The target is a cobalamin biosynthesis protein from Bacillales, and the sequence shown may be only one domain of it. The binder is a nanobody, a single antibody domain that recognizes its target mainly through three loops, CDR1, CDR2 and CDR3.

Target sequence: MNLEGFSKHLLICNGATCTRNGAEEVTETIREEVKKLELQNEIHTTKTLCNGQCKHGPIVVLYPHGTWYKKMNKEKSEELIRQLKEERSVNLDSELYYHDCKTFKNHESER

Starting nanobody: QVQLQESGGGLVQAGGSLRLSCAASGTISSILIAGWYRQAPGKEREFVATIFINGLTNYADSVKGRFTISRDNAKNTVYLQMNSLKPEDTAVYYCAVILLSDGDENYWGQGTQVTVSS

Structure prediction before any mutation:
């Protein structure tokens, strides 16, 4: 996997509980929408193990922003990618965690 | 070609402590997500703790306040400090990682036995 040139990385939880709650559909929807909107060179996606929040799943994490989205579904997945294409603040009413802009600067500077 | 080597397991009395280590070697840059999972006899493998490349950690409710996950990115090593151990913590503990440079591939260790006697 080569992340050079990507501005965003979506981590899509596919642990056992998230899968039972529909994470495969979330993964496919995100990947299809990235293709439809021609974002394949801007947004990379990775399926991940259980990340400890699967009871709120399906979980998607947006890097480098650090926002965690809970209870993802097909509609929210489509809307996420549309809002990322517009490069406006993402508002899905599904945020579990957010980054406050003042922490983890080393992660942002290493790319 | 990533290999994970776990260490630190063993037998300990209830109330005791153990520290597990998981060293990643091979052709790797950075660990994106690392985690500890455990499997007791007759049960499914269950989540214990994860740590993300940005430092965020998550814990199973049953271990919060007793276990601490940490990482040393320079050594590609992940640790699990286990305090106040209980007999119900007895299990084989597995380390797993996802690397920043790899796609959807998950790497697992062989597991290390932790046995907590009452």
């Amino acid at each position: 996997m080569n992340l050079e040139g990507f501005s965003k990385h979506l981590l899509i939880c596919n642990g056992a509980t998230c899968t039972r709650n529909g994470a495969e559909e979330v993964t496919e929807t995100i990947r299809e929408e990235v293709k439809k909107l021609e974002l394949q060179n801007e947004i990379h996606t990775t399926k991940t193990l259980c990340n400890g929040q699967c009871k709120h799943g399906p979980i998607v994490v947006l890097y480098p922003h650090g926002t965690w989205y809970k209870k993802m579904n097909k509609e929210k997945s489509e809307e996420l990618i549309r809002q990322l294409k517009e490069e406006r603040s993402v508002n899905l009413d599904s945020e579990l965690y957010y980054h406050d802009c003042k922490t983890f600067k080393n992660h942002e500077s290493e790319r | 070609q990533v290999q994970l080597q776990e260490s630190g397991g063993g037998l300990v009395q209830a109330g005791g402590s153990l520290r597990l280590s998981c060293a990643a070697s091979g052709t790797i840059s950075s660990i994106l997500i690392a985690g500890w999972y455990r499997q007791a006899p007759g049960k499914e493998r269950e989540f214990v703790a994860t740590i993300f490349i940005n430092g965020l950690t998550n814990y199973a409710d049953s271990v919060k306040g007793r276990f601490t996950i940490s990482r040393d990115n320079a050594k590609n090593t992940v640790y699990l400090q286990m305090n106040s151990l209980k007999p119900e913590d007895t299990a084989v503990y597995y380390c797993a990682v996802i690397l920043l440079s790899d796609g959807d591939e998950n790497y697992w260790g062989q597991g290390t036995q932790v046995t907590v006697s009452s």

Residues are numbered sequentially along each chain, not by an antibody scheme. The target surface considered here combines strand residues H9, L11, H44 to T48, V61, Y63 and W68 with the loop from L49 to Q53 and the chain start, M1 to L3. Greasy and aromatic side chains lie beside polar ones and exposed backbone, with charge from R31 and K47. Structures and outcomes alike are computed by a prediction model; no assay has measured them. For the starting nanobody, the model finds no placement it can trust, so its contacts cannot be read.

The first candidate makes three changes: N58Y in CDR2, with D102S and D104A in CDR3. It is predicted to bind worse, and the start remains the current lead. Two acidic side chains disappear and an aromatic ring arrives, but neither design has a dependable pose, so the loss cannot be assigned to any one of them.

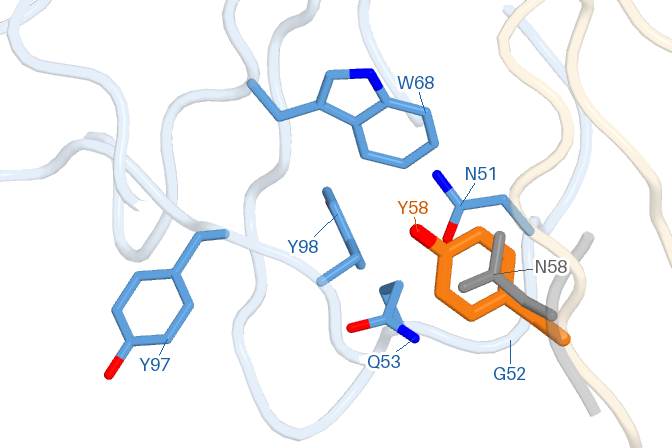
N58Y in close-up, with the old side chain gray, the new one orange, and target residues including N51, Q53 and W68 blue. In every panel, a dashed line is a polar contact in that particular model; the description keeps to bonds found in a majority of the models.

The next candidate combines I33F in CDR1, L56G in CDR2 and G103E in CDR3. Together they are computed to be unfavorable, and none is kept. The set enlarges one greasy side chain, removes another and adds a negative charge; without a reliable interface, their effects stay entangled.

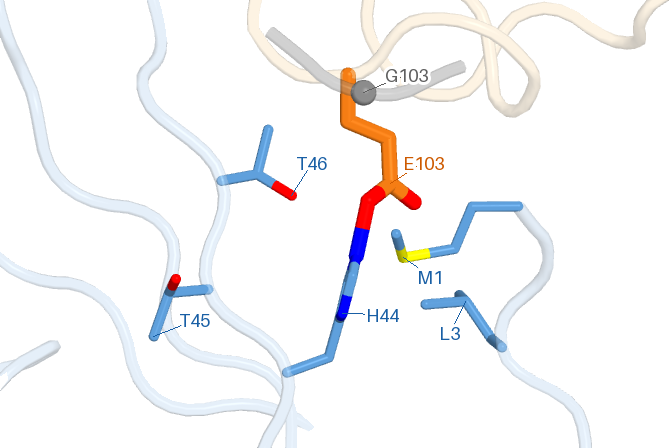
G103E in close-up, near target residues M1, L3, H44, T45 and T46.

I33F is then tried alone. It is predicted to be neutral, so I33 stays. Both side chains are hydrophobic, and neither can offer a side-chain hydrogen bond. That similarity may be why the swap changes little, though the pose is still too uncertain to show contacts.

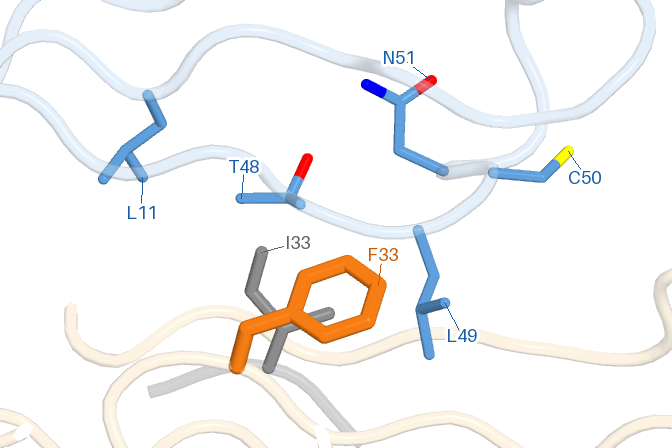
I33F in close-up, near target residues L11, T48, L49, C50 and N51.

Another candidate carries G55K and N58D in CDR2 and G103A in CDR3. Predicted binding is weaker, and the current lead is unchanged. The changes add a positive charge, a negative charge and a small methyl group at three separate places, and no trustworthy contact shows which of them matters.

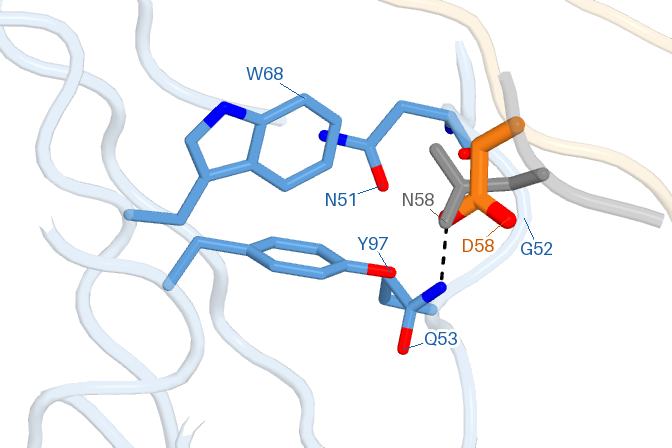
N58D in close-up, near target residues N51, G52, Q53 and W68.

N58P in CDR2 is next, joined by D102M and N106L in CDR3. This candidate ranks lower and is set aside. Proline cannot supply the polar side chain that asparagine has, while the other two changes replace polar groups with greasy ones. Any of these could contribute, but the prediction does not separate them.

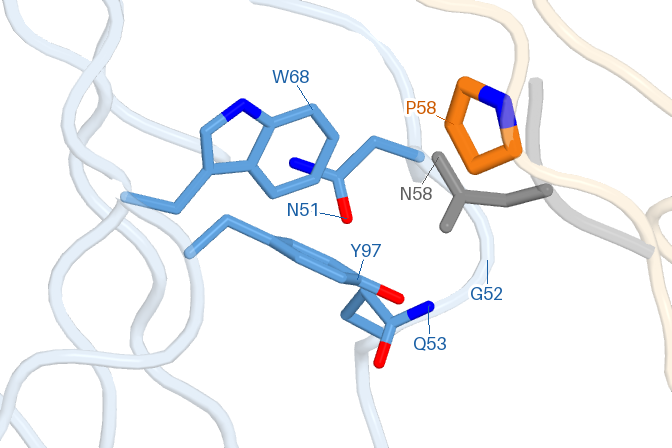
N58P in close-up, near target residues N51, G52, Q53 and W68.

Three neighboring CDR2 changes follow: T50L, I53T and N54T. As a group they make no real difference to predicted binding, and the lead keeps its original residues. One position becomes greasier and another more polar, so opposing effects could cancel; equally, each could be small.

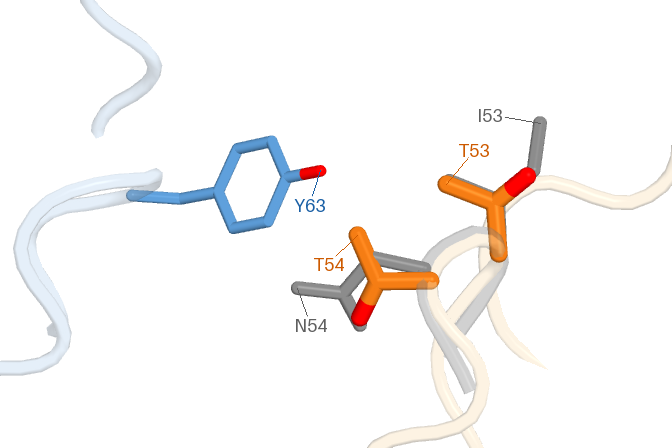
I53T and N54T in close-up near target residue Y63, with the old binder laid onto the new pose.

L56Y, also in CDR2, is tested alone. It is predicted to be neutral, and L56 remains. Tyrosine brings an aromatic ring and a hydroxyl group, yet no dependable contact is modelled before or after, so how the ring meets the target is left open.

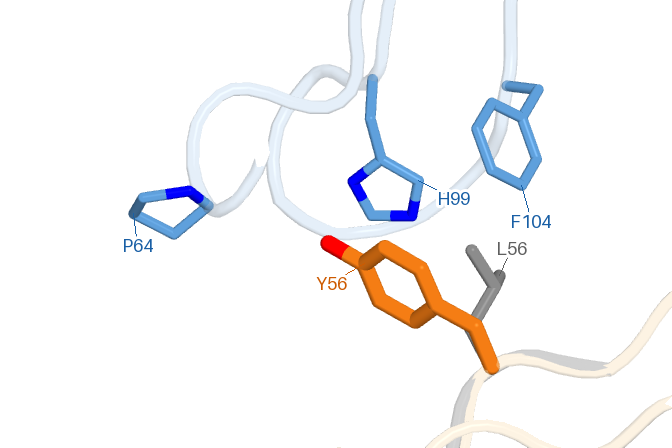
L56Y in close-up near target residues P64, H99 and F104, with the old binder laid onto the new pose.

In CDR3, L100T exchanges a greasy side chain for a smaller, partly polar one. The candidate ranks level with the current lead and is not adopted. Here too the interface is unresolved, and the contacts offer no explanation.

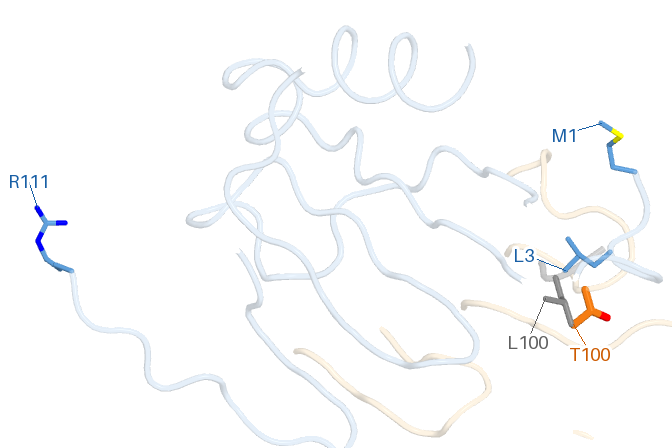
L100T in close-up, near target residues M1, L3 and R111.

The next change returns to CDR1: I33Q. It is predicted to be beneficial and becomes part of the current lead. A credible pose now appears, in which Q33 hydrogen-bonds to the backbone of target residues L49 and C50 while packing against L49. A likely reason is that glutamine's polar end can satisfy exposed backbone, which neither isoleucine nor phenylalanine can do with its side chain.

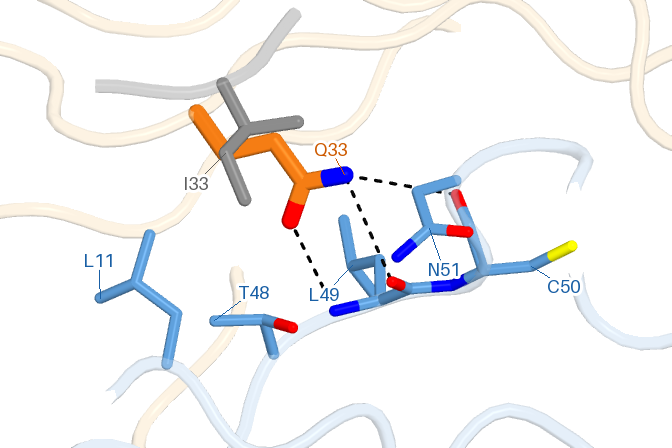
I33Q in close-up, near target residues L11, T48, L49, C50 and N51.

From this new lead, a candidate combines Q33R in CDR1 with L56S and N58R in CDR2. It is computed to be strongly unfavorable, and all three are dropped. In the lead, Q33 bonds to the backbone of L49 and C50, L56 packs against target W68, and N58 hydrogen-bonds to the backbone of target N51. The candidate has no reliable pose. Two added positive charges and a lost greasy contact may all hurt, but their shares are unknown.

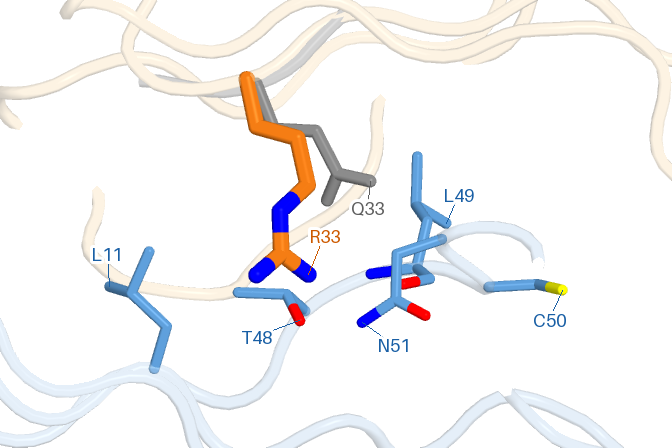
Q33R in close-up near target residues L11, T48, L49, C50 and N51, with the variant laid onto the earlier design's pose.

N106Y changes one CDR3 residue. Predicted binding is weaker, so N106 stays. Asparagine packs against target L49 in the lead; with tyrosine, the model loses its confidence in the placement. The much larger ring may be hard to accommodate beside that loop.

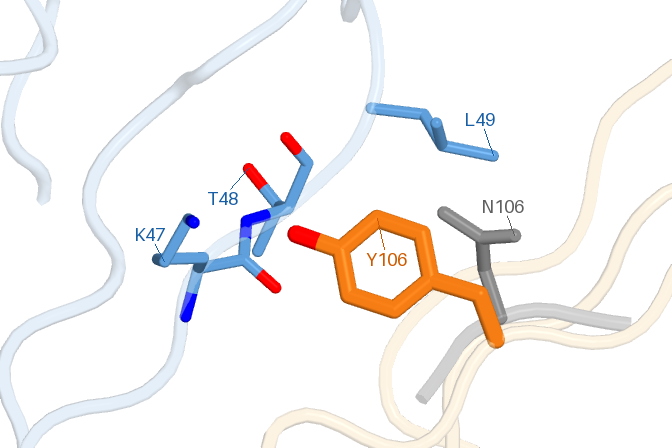
N106Y in close-up, near target residues K47, T48 and L49.

Three CDR2 changes come next: F52L, N54G and L56Q. The candidate is predicted to bind better, and all three are carried forward. F52 touches target L11, N51 and W68, whereas L52 keeps only W68. Packing by N54 on target Y63 shrinks to a marginal touch with G54. L56 rests on W68, while Q56 hydrogen-bonds to Y63 and packs on Y63 and F104. The new polar contact may help offset the lost packing, but the gain belongs to the set.

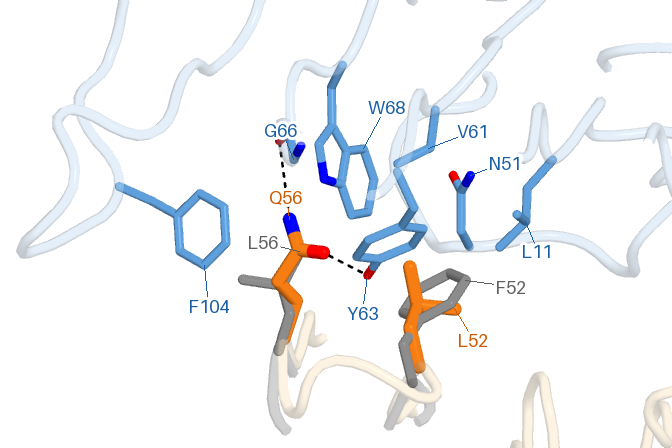
F52L and L56Q in close-up, near target residues L11, N51, Y63, W68 and F104.

I53A trims a CDR2 side chain. It is computed to be unfavorable and is not kept. I53 packs on target Y63, but A53 makes no lasting contact with the target. L52 picks up packing on Y63, evidently without making good the deficit. The simplest inference is that alanine is too small to cover the ring.

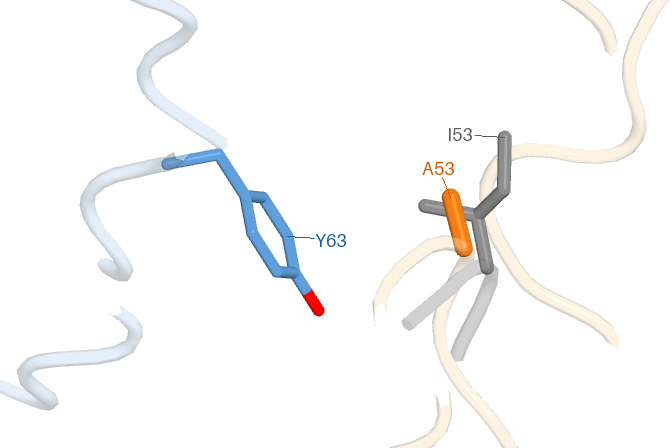
I53A in close-up, near target residue Y63.

L32V makes a slightly smaller hydrophobic side chain in CDR1. Predicted binding is far stronger, and V32 joins the current lead. Both residues pack on target H9, L11 and T46, so the direct contacts do not explain the size of the gain. Nearby, L52 now also reaches target L11, V61 and Y63, while N106 no longer packs on L49. Valine's smaller size may let the interface settle differently.

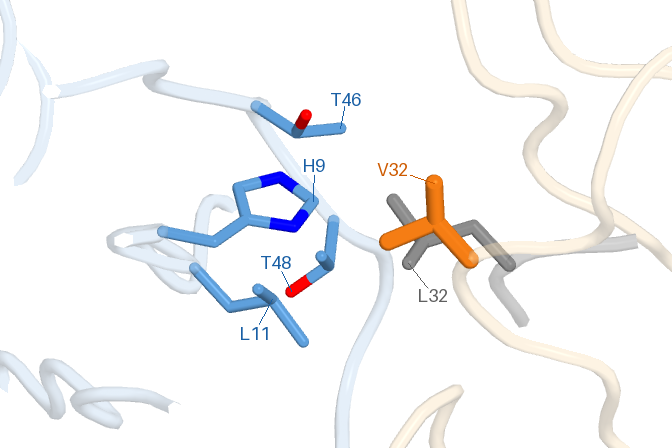
L32V in close-up, near target residues H9, L11, T46 and T48.

S101G removes a small polar side chain from CDR3. It is predicted to be neutral, and S101 is retained. Either residue only grazes target M1 and H44. N106 regains its packing on L49 as D102 loses its own on M1, an exchange that fits a level result.

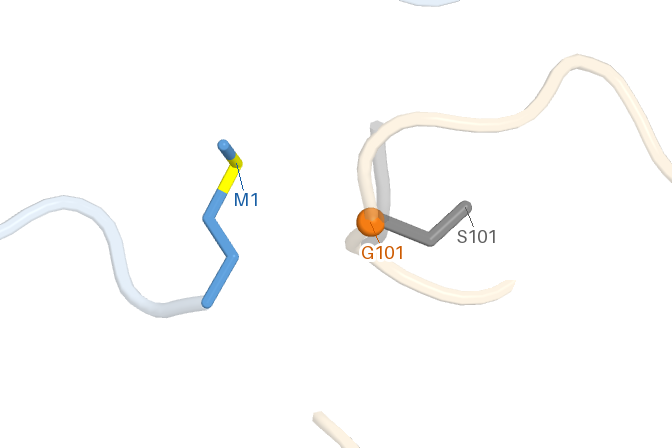
S101G in close-up, near target residue M1.

G103N, also in CDR3, gives a similar verdict: no appreciable change in predicted binding, and G103 stays. Neither glycine nor asparagine holds a stable contact with the target, so the added polar side chain probably has little to act on.

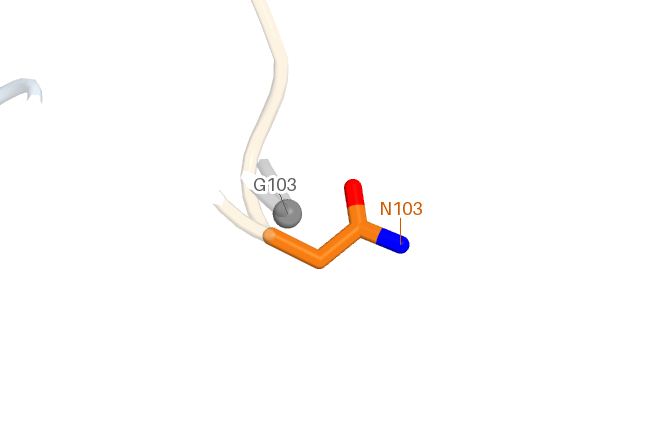
G103N in close-up, with no target residue close enough to be drawn.

A further candidate joins S30K in CDR1 to S101G and G103N in CDR3. It ranks about equal to the lead, which is left as it is. Neither residue at 30 or 103 makes a steady contact, and position 101 still only brushes M1 and H44. I53 gains packing on target L11, but this brings no clear predicted benefit.

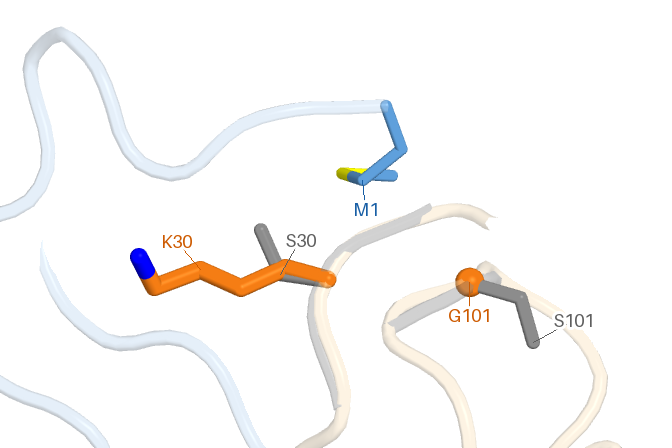
S101G and S30K in close-up, near target residue M1.

The overall best is therefore the lead carrying L32V, I33Q, F52L, N54G and L56Q. It is predicted to bind far better than the starting nanobody, through an interface the model now places with confidence.

Final nanobody: QVQLQESGGGLVQAGGSLRLSCAASGTISSIVQAGWYRQAPGKEREFVATILIGGQTNYADSVKGRFTISRDNAKNTVYLQMNSLKPEDTAVYYCAVILLSDGDENYWGQGTQVTVSS

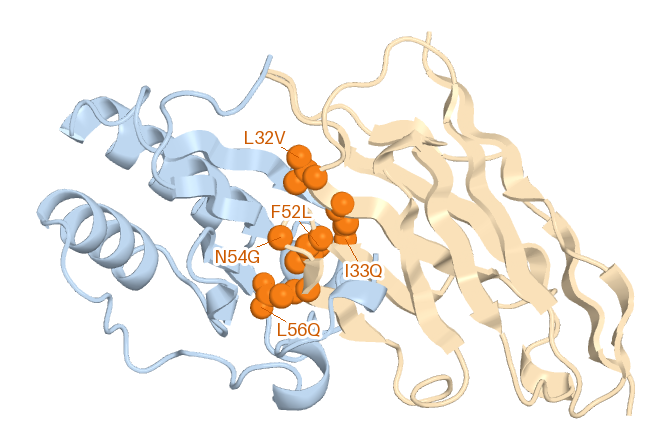
The whole final complex, with the target pale blue, the binder pale orange, and side chains that differ from the start shown as orange spheres.

For this target, the predictions favor a binder that pairs compact greasy contacts with well-placed polar ones. In CDR1, position 32 suits a modest hydrophobic side chain facing H9, L11 and T46, with valine strongly preferred to leucine. Position 33 favors glutamine, which reaches the backbone of L49 and C50; isoleucine and phenylalanine rank lower, and arginine fails only in company with other changes.

In CDR2, L52 packs on L11, V61, Y63 and W68, and I53 covers Y63. Alanine at 53 is best avoided, although threonine is tolerated within a neutral set tried before the pose was clear. Q56 hydrogen-bonds to Y63 and W68, but its benefit arrives together with F52L and N54G. N58 bonds to the backbone of N51, and keeping it is prudent: tyrosine, aspartate, proline and arginine all appear in weaker candidates, though never alone.

In CDR3, D104 forms a salt bridge with R31 and hydrogen-bonds to the backbone of K47, which argues for an acidic residue there; its replacement by alanine was tested only within a losing group. L100 packs on M1, N2 and L3, yet threonine looked neutral in the early, unresolved setting, so that preference is unproven. Tyrosine at 106 is unfavorable. Positions 101 and 103 appear permissive to the single changes S101G and G103N, making them weak places to seek affinity unless a new side chain can truly reach the target.